# Designing an antibody Fv against Streptomyces isochorismatase

Target isochorismatase sequence (possibly a single domain): MAMTLAQLRNDVADVLGEDPADIPDDENLVDYGLDSVRLMSLAGRWNRDHGIEVAVTDLSEEPALEKWAVLLGVTG

Starting Fv, with heavy (HC) and light (LC) chains each numbered sequentially: VH: EVQLVESGGDLVKPGGSLKLSCAASRFDEDVDVMSWVRQTPDKRLEWVATIRKSGSRKYYPDSVKGRFTISRDNAKNTLYLQMSSLRSEDTAMYYCARFAKGALEYWGQGTSVTVSS VL: DVVMTQTPLSLPVSLGDQASISCRSSQSLLDILAGNRLHWYLQKPGQSPKVLMYKVSERASGVSDRFSGSGSGTDFTLKISRVEAEDLGVYFCSQVLYGQYTFGAGTKLELK

Modelled complex:
Amino acid sequence: MAMTLAQLRNDVADVLGEDPADIPDDENLVDYGLDSVRLMSLAGRWNRDHGIEVAVTDLSEEPALEKWAVLLGVTG
Amino acid sequence: EVQLVESGGDLVKPGGSLKLSCAASRFDEDVDVMSWVRQTPDKRLEWVATIRKSGSRKYYPDSVKGRFTISRDNAKNTLYLQMSSLRSEDTAMYYCARFAKGALEYWGQGTSVTVSS
Amino acid sequence: DVVMTQTPLSLPVSLGDQASISCRSSQSLLDILAGNRLHWYLQKPGQSPKVLMYKVSERASGVSDRFSGSGSGTDFTLKISRVEAEDLGVYFCSQVLYGQYTFGAGTKLELK
Repeated sequence: MAMTLAQLRNDVADVLGEDPADIPDDENLVDYGLDSVRLMSLAGRWNRDHGIEVAVTDLSEEPALEKWAVLLGVTG
Repeated sequence: EVQLVESGGDLVKPGGSLKLSCAASRFDEDVDVMSWVRQTPDKRLEWVATIRKSGSRKYYPDSVKGRFTISRDNAKNTLYLQMSSLRSEDTAMYYCARFAKGALEYWGQGTSVTVSS
Repeated sequence: DVVMTQTPLSLPVSLGDQASISCRSSQSLLDILAGNRLHWYLQKPGQSPKVLMYKVSERASGVSDRFSGSGSGTDFTLKISRVEAEDLGVYFCSQVLYGQYTFGAGTKLELK
């Protein structure tokens, strides 16, 4: 199942409790409230909803929205 | 370099209201999280409000929740703090501050608020 | 509510001394992704606070390598290897957990 950029942004905003417009594209999401629990929640959601198999360790290397878009194979 | 200049501090009576302003000399897209922090006469620091770039989410500690409102005008690069129901314990130097890298990176010079009968 | 406790509250020194400032939090500040969410600020006499150290040990731009930070979880230390006149002022530790900022009471570094 393909995930869109809008879905990625909304999922991140949801776990952070923030407005999607306030999620930075290229900043470290850890500085915006991302932690290990929220990251595991995102990875689990993406596996269940989109069939995406991504290691939490891969997401944690560069936790930024634009890096995740590439890693997750996000389509327009 | 970023400069933050607070204004609007005054002497007010308990129960009064006051609106503080913070003018930023430069913004860029990544400097979009702004906060107010106060320093009480005993020199302790207390966070009082945070606002994100969209302005839709505002955060306060319980000590000021319901009495203080943070807002921003992005077109004017200006941050505001509307204070109401002021109490003597709100007496402090009020700083605005810019978030970066998980911390409050830059602070203005402060504006003094005194709440006294 | 996270409580930050600094010791000492006053630290008289001579120039050239080593100085050490302790900060303890009532809850662990460590997350395996985010690291330790502990920062240091310096307020020099007559000035506003300014960030000194990010995330325990990362010096802010322009901060001398005489400053080093260490610690994890609940116990943190800021050290100055050789105190200079420009280091005098009040040092605050701070944390952000659950979207709330709290600060220690400050340690005043002053000439004896």

Nothing here is measured: every structure and every effect on binding is a model's prediction.

## Step 1

Does a variant with HC S54L and HC G102L gain or lose predicted affinity against the starting design, our first baseline? It loses a great deal.

HC Ser54, in CDR-H2, hydrogen-bonds to target Asp22 through both side chain and backbone, while HC Gly102, in CDR-H3, only grazes target Asp31. The variant has no reliable pose. Leucine cannot replace serine's hydroxyl and adds bulk at both sites, but either change could be responsible.

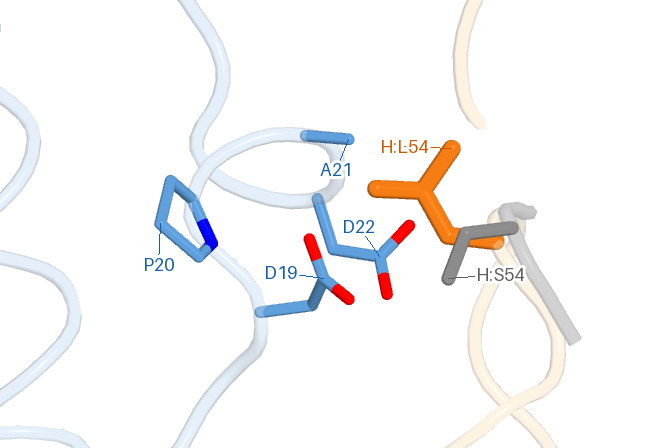
HC S54L is overlaid on the earlier pose near target Asp19, Pro20, Ala21 and Asp22, with the old side chain gray, the new one orange and the target blue. Here and below, any dashes link polar atoms that lie close in one sampled model; a bond that most other predictions lack is treated as absent in the text.

## Step 2

Does HC R52T do anything to binding? Yes, it is predicted to weaken it.

HC Arg52, in CDR-H2, packs against target Glu18 and Asp22 and forms a salt bridge with Glu18. Threonine manages only a hydrogen bond to Asp22, and HC Ser56 loses its bond to target Asp19. This acidic patch probably needs arginine's reach and positive charge.

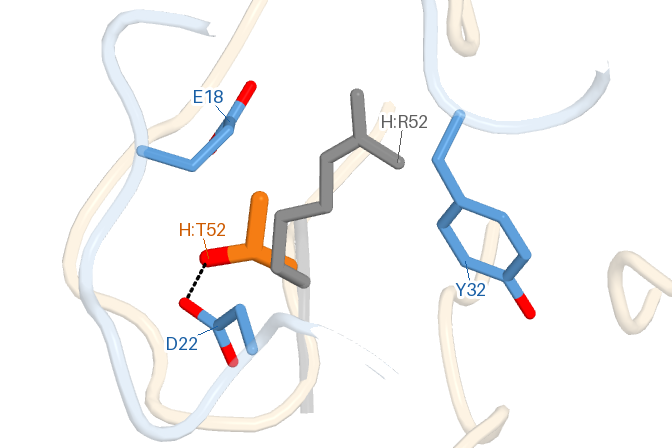
HC R52T is shown with target Glu18, Asp22 and Tyr32.

## Step 3

Would LC D31T make the binder better? Probably not; it looks far worse in the model.

LC Asp31, in CDR-L1, packs against target Asp35 and Ser36 and hydrogen-bonds to the side chain and backbone of Ser36. Threonine removes a like charge near Asp35, yet no dependable pose emerges. Aspartate's hydrogen bonds, or its influence on loop shape, may outweigh the repulsion.

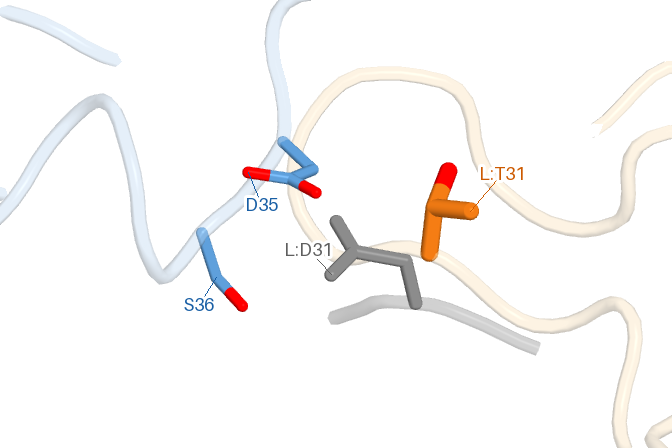
LC D31T is overlaid on the earlier pose beside target Asp35 and Ser36.

## Step 4

Were the binder to carry LC I32F and LC G99F, how would it fare? It is predicted to beat the baseline, so both changes carry forward.

LC Phe32, in CDR-L1, packs against target Ser36 as isoleucine did. In CDR-L3, LC Gly99 has no stable contact, whereas phenylalanine reaches target Tyr32. HC Arg52 also gains packing with Tyr32 and a hydrogen bond to the backbone of target Asp22, though HC Asp32 now sits near that like charge. Burying more of the tyrosine ring plausibly helps, but this step cannot divide the credit.

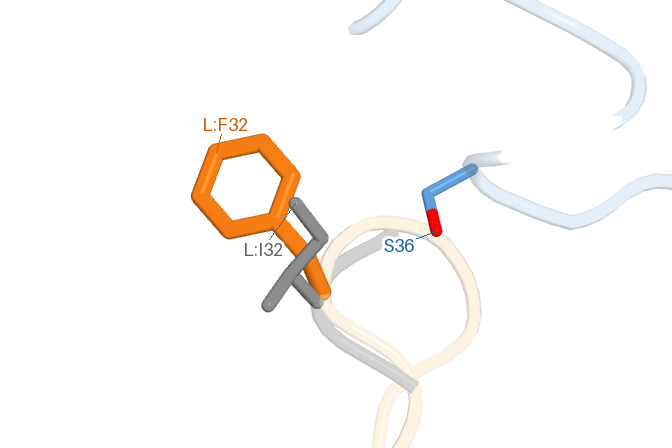
LC I32F is shown beside target Ser36.

## Step 5

True or false: HC G102R would outperform the baseline. False, it is predicted to underperform.

Where glycine hardly meets target Asp31, arginine packs against it and target Val30, and LC Arg37 gains a salt bridge to target Asp35. However, HC Phe99 loses contact with target Tyr32, and LC Ala34 with Val30. The long side chain may disturb more useful packing than it adds.

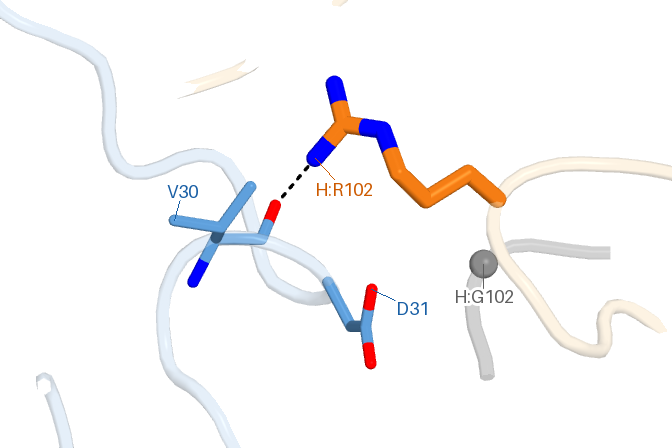
HC G102R is shown with target Val30 and Asp31.

## Step 6

What is LC F99L likely to do to binding? It is likely to diminish it.

LC Phe99 rests against target Tyr32, while leucine merely brushes target Glu18 and Asp31. Hydrophobicity alone seems insufficient here, and the broad ring probably supplies the needed fit. This supports a contribution from LC G99F in step 4.

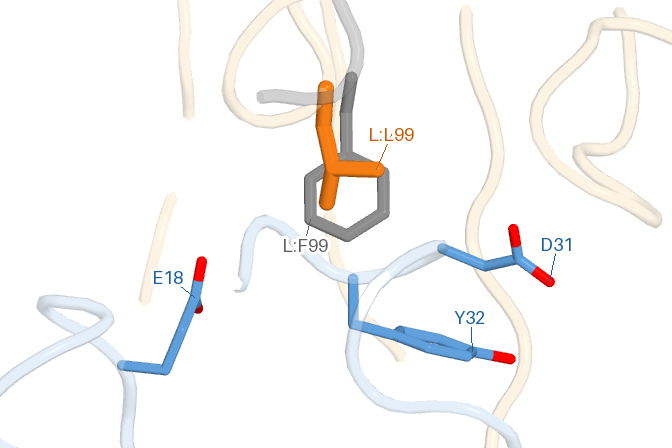
LC F99L is shown with target Glu18, Asp31 and Tyr32.

## Step 7

Does combining HC R57P with LC L33Y gain or lose affinity? In the model, it loses affinity.

HC Arg57, in CDR-H2, hydrogen-bonds to the backbone of target Gly17 and packs against Glu18. Proline scarcely reaches either, and HC Ser56 lets go of target Asp19. In CDR-L1, LC Leu33 contacts target Val30, Leu34, Asp35, Ser36, Leu39 and Ser60. Tyrosine gives up the first three, reaches target Val56 and Thr57, and adds a backbone hydrogen bond to Ser36. Either rearrangement could account for the loss.

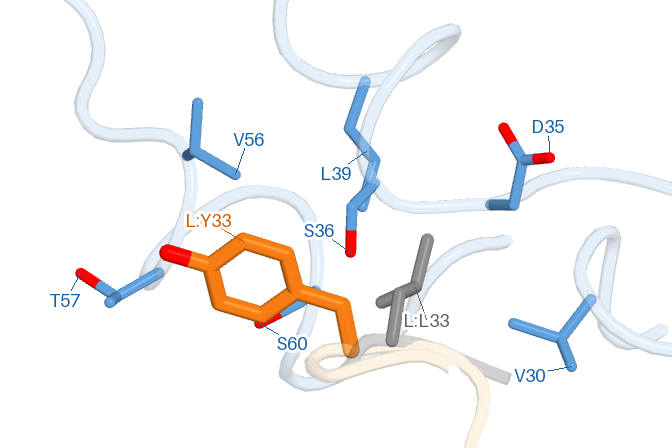
LC L33Y is shown with target Val30, Asp35, Ser36, Leu39, Val56, Thr57 and Ser60.

## Step 8

Does LC A34G affect binding at all? Yes, it is predicted to strengthen it, and this variant becomes the baseline.

LC Ala34, in CDR-L1, packs against target Val30, while glycine makes no lasting contact. The pose shifts: HC Lys53 and HC Ser56 gain hydrogen bonds to target Asp22, and HC Arg57 gains a salt bridge to target Glu18. In exchange, HC Arg52 leaves target Tyr32 and HC Ser56 leaves target Asp19. A smaller, more flexible residue may let the whole Fv settle more favorably.

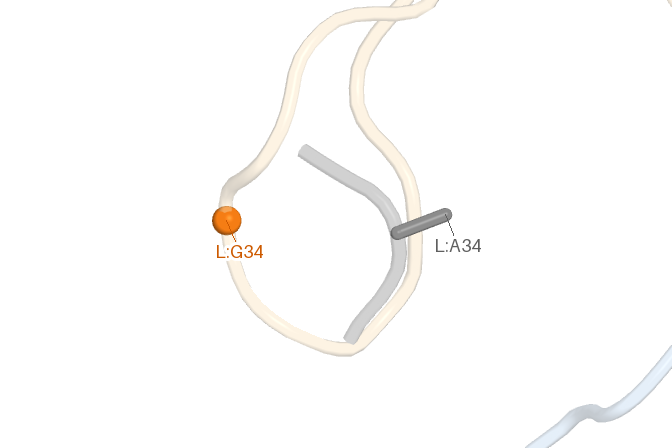
LC A34G is shown with the old binder overlaid on the new pose, and no target residue is near enough to draw.

## Step 9

Would HC S54I together with HC G102M improve the binder? Probably not; the prediction is far worse.

Isoleucine removes the hydroxyl that HC Ser54 offers target Asp22, and methionine adds bulk where HC Gly102 skims target Asp31. As in step 1, two hydrophobic replacements leave no trustworthy pose, and their effects cannot be separated.

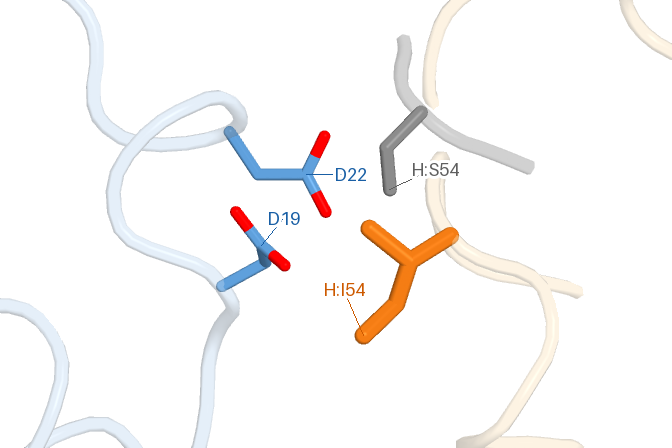
HC S54I is shown with target Asp19 and Asp22.

## Step 10

How would the binder fare with HC K53R? It is likely on par with the baseline, which keeps lysine.

Both residues hydrogen-bond to target Asp22 through their CDR-H2 backbone. That contact does not use the side chain, which probably explains why the swap matters so little.

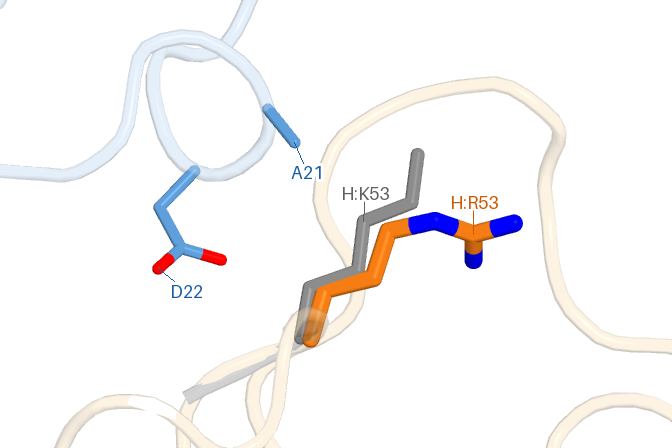
HC K53R is shown with target Ala21 and Asp22.

## Step 11

True or false: LC Y98L would bind better than the baseline. True, according to the model, and the change is kept.

LC Tyr98, in CDR-L3, lies against target Gly33. Leucine packs against target Tyr32 instead, joining LC Phe99, HC Val33 and HC Phe99. A compact nonpolar side chain seems to fit this cluster better than tyrosine does.

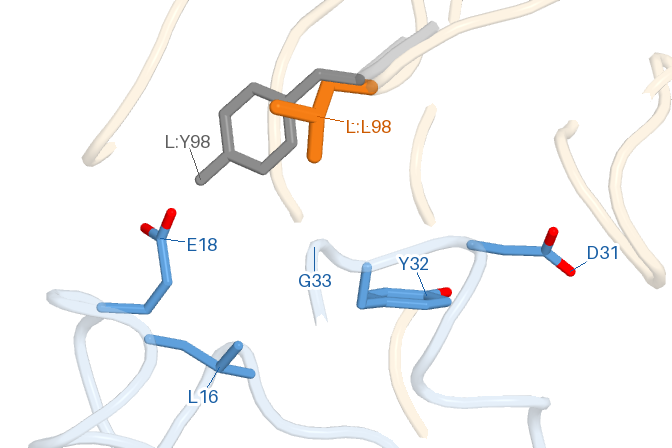
LC Y98L is shown with target Leu16, Glu18, Asp31, Tyr32 and Gly33.

## Step 12

What is HC G102S likely to do to binding? Likely nothing, and glycine stays.

Serine turns a glancing contact with target Asp31 into a hydrogen bond. Meanwhile, LC Lys55 loses its salt bridge to that aspartate, HC Val33 loses contact with target Tyr32, and LC Leu33 with target Val30. The gain and losses appear to cancel.

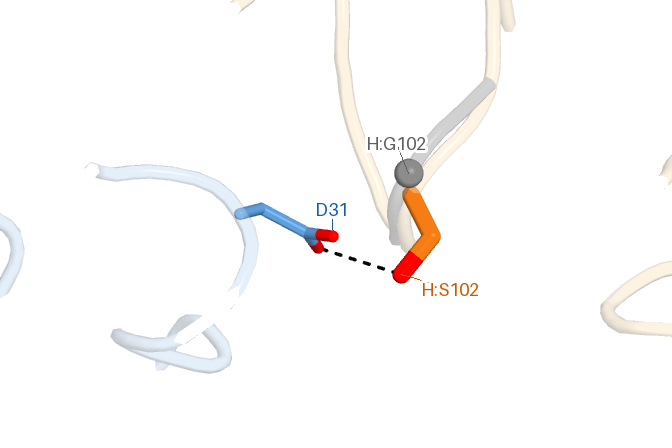
HC G102S is shown beside target Asp31.

## Step 13

Does LC D31Y gain or lose affinity against the baseline? It is predicted to lose affinity.

In the current pose, LC Asp31 packs against target Val30, and tyrosine does the same, so the contacts do not explain the loss. Since threonine also fares poorly here, aspartate may help shape CDR-L1.

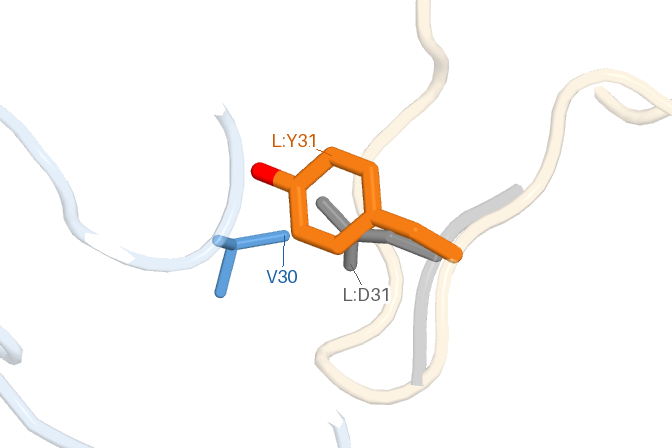
LC D31Y is shown beside target Val30.

## Step 14

Do HC D30T and HC S54D together alter binding? Yes, they are predicted to weaken it greatly.

In CDR-H1, replacing HC Asp30 removes a like charge near target Asp25, leaving threonine without a steady partner. HC Asp54 keeps the backbone bond to target Asp22 but loses serine's side-chain bond and brings negative charge close to target Asp19 and Asp22. That looks like the costlier change, although neither is tested alone.

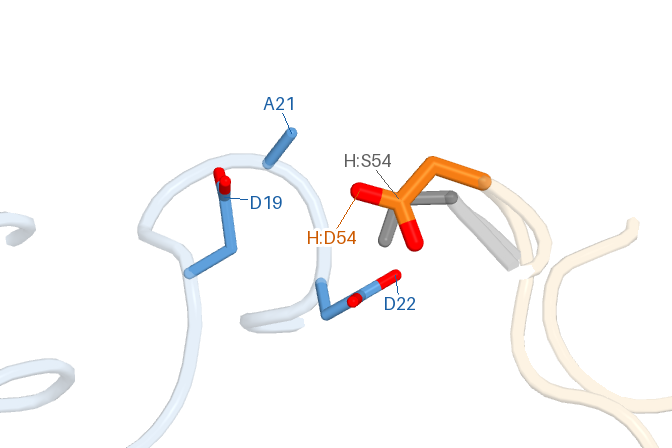
HC S54D is shown with target Asp19, Ala21 and Asp22.

## Step 15

Would HC R57K make the binder better? Probably not; predicted binding looks unchanged, and arginine stays.

Lysine preserves the hydrogen bond to the backbone of target Gly17, along with the packing and salt bridge at target Glu18. Either long, positive side chain seems able to do this job.

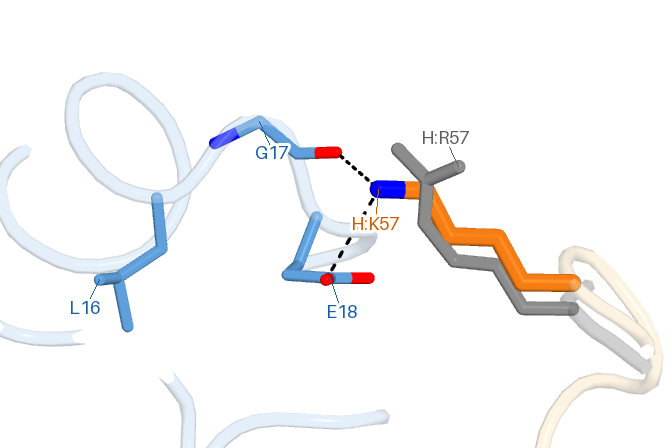
HC R57K is shown with target Leu16, Gly17 and Glu18.

## What this target wants from a binder

The best design is the one from step 11, carrying LC I32F, A34G, Y98L and G99F. It is predicted to bind far better than the starting Fv, with a confidently modelled interface.

Its sequence is: VH: EVQLVESGGDLVKPGGSLKLSCAASRFDEDVDVMSWVRQTPDKRLEWVATIRKSGSRKYYPDSVKGRFTISRDNAKNTLYLQMSSLRSEDTAMYYCARFAKGALEYWGQGTSVTVSS VL: DVVMTQTPLSLPVSLGDQASISCRSSQSLLDFLGGNRLHWYLQKPGQSPKVLMYKVSERASGVSDRFSGSGSGTDFTLKISRVEAEDLGVYFCSQVLLFQYTFGAGTKLELK

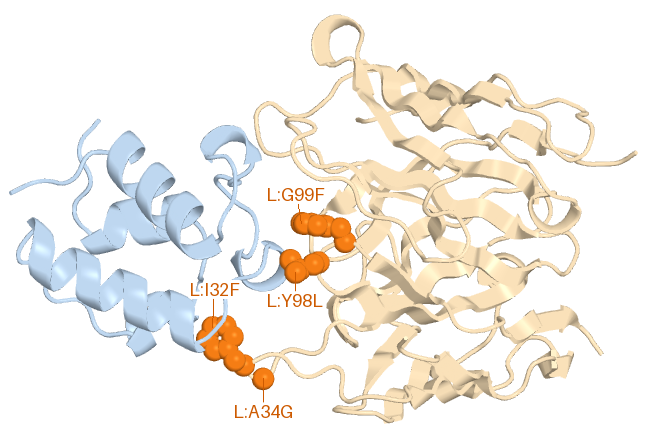
The final complex shows the target in pale blue, the binder in pale orange and side chains that differ from the start as orange spheres.

At the acidic patch around target Glu18 and Asp22, the predictions favor positive charges and hydrogen-bond donors from CDR-H2: arginine at HC 52, arginine or lysine at HC 57, and the serines at HC 54 and 56. Every variant replacing HC Ser54 fares far worse, though always with a second change. HC 53 bonds through its backbone and accepts lysine or arginine.

Around target Tyr32, they favor nonpolar packing from HC Val33, HC Phe99, LC Leu98 and LC Phe99, with the ring at LC 99 preferred over leucine. Nearby, LC Lys55 pairs with target Asp31.

In CDR-L1, LC Phe32 ends up covering target Val30, Leu34, Asp35, Ser36 and Leu39, while LC Leu33 meets target Val30 and Ser60. The predictions favor keeping aspartate at LC 31 and using glycine at LC 34.

They argue against trading HC Arg52 for a short neutral residue, placing negative or greasy side chains at HC 54, and enlarging HC 102 much beyond serine. A new contact is best judged together with whatever it displaces elsewhere.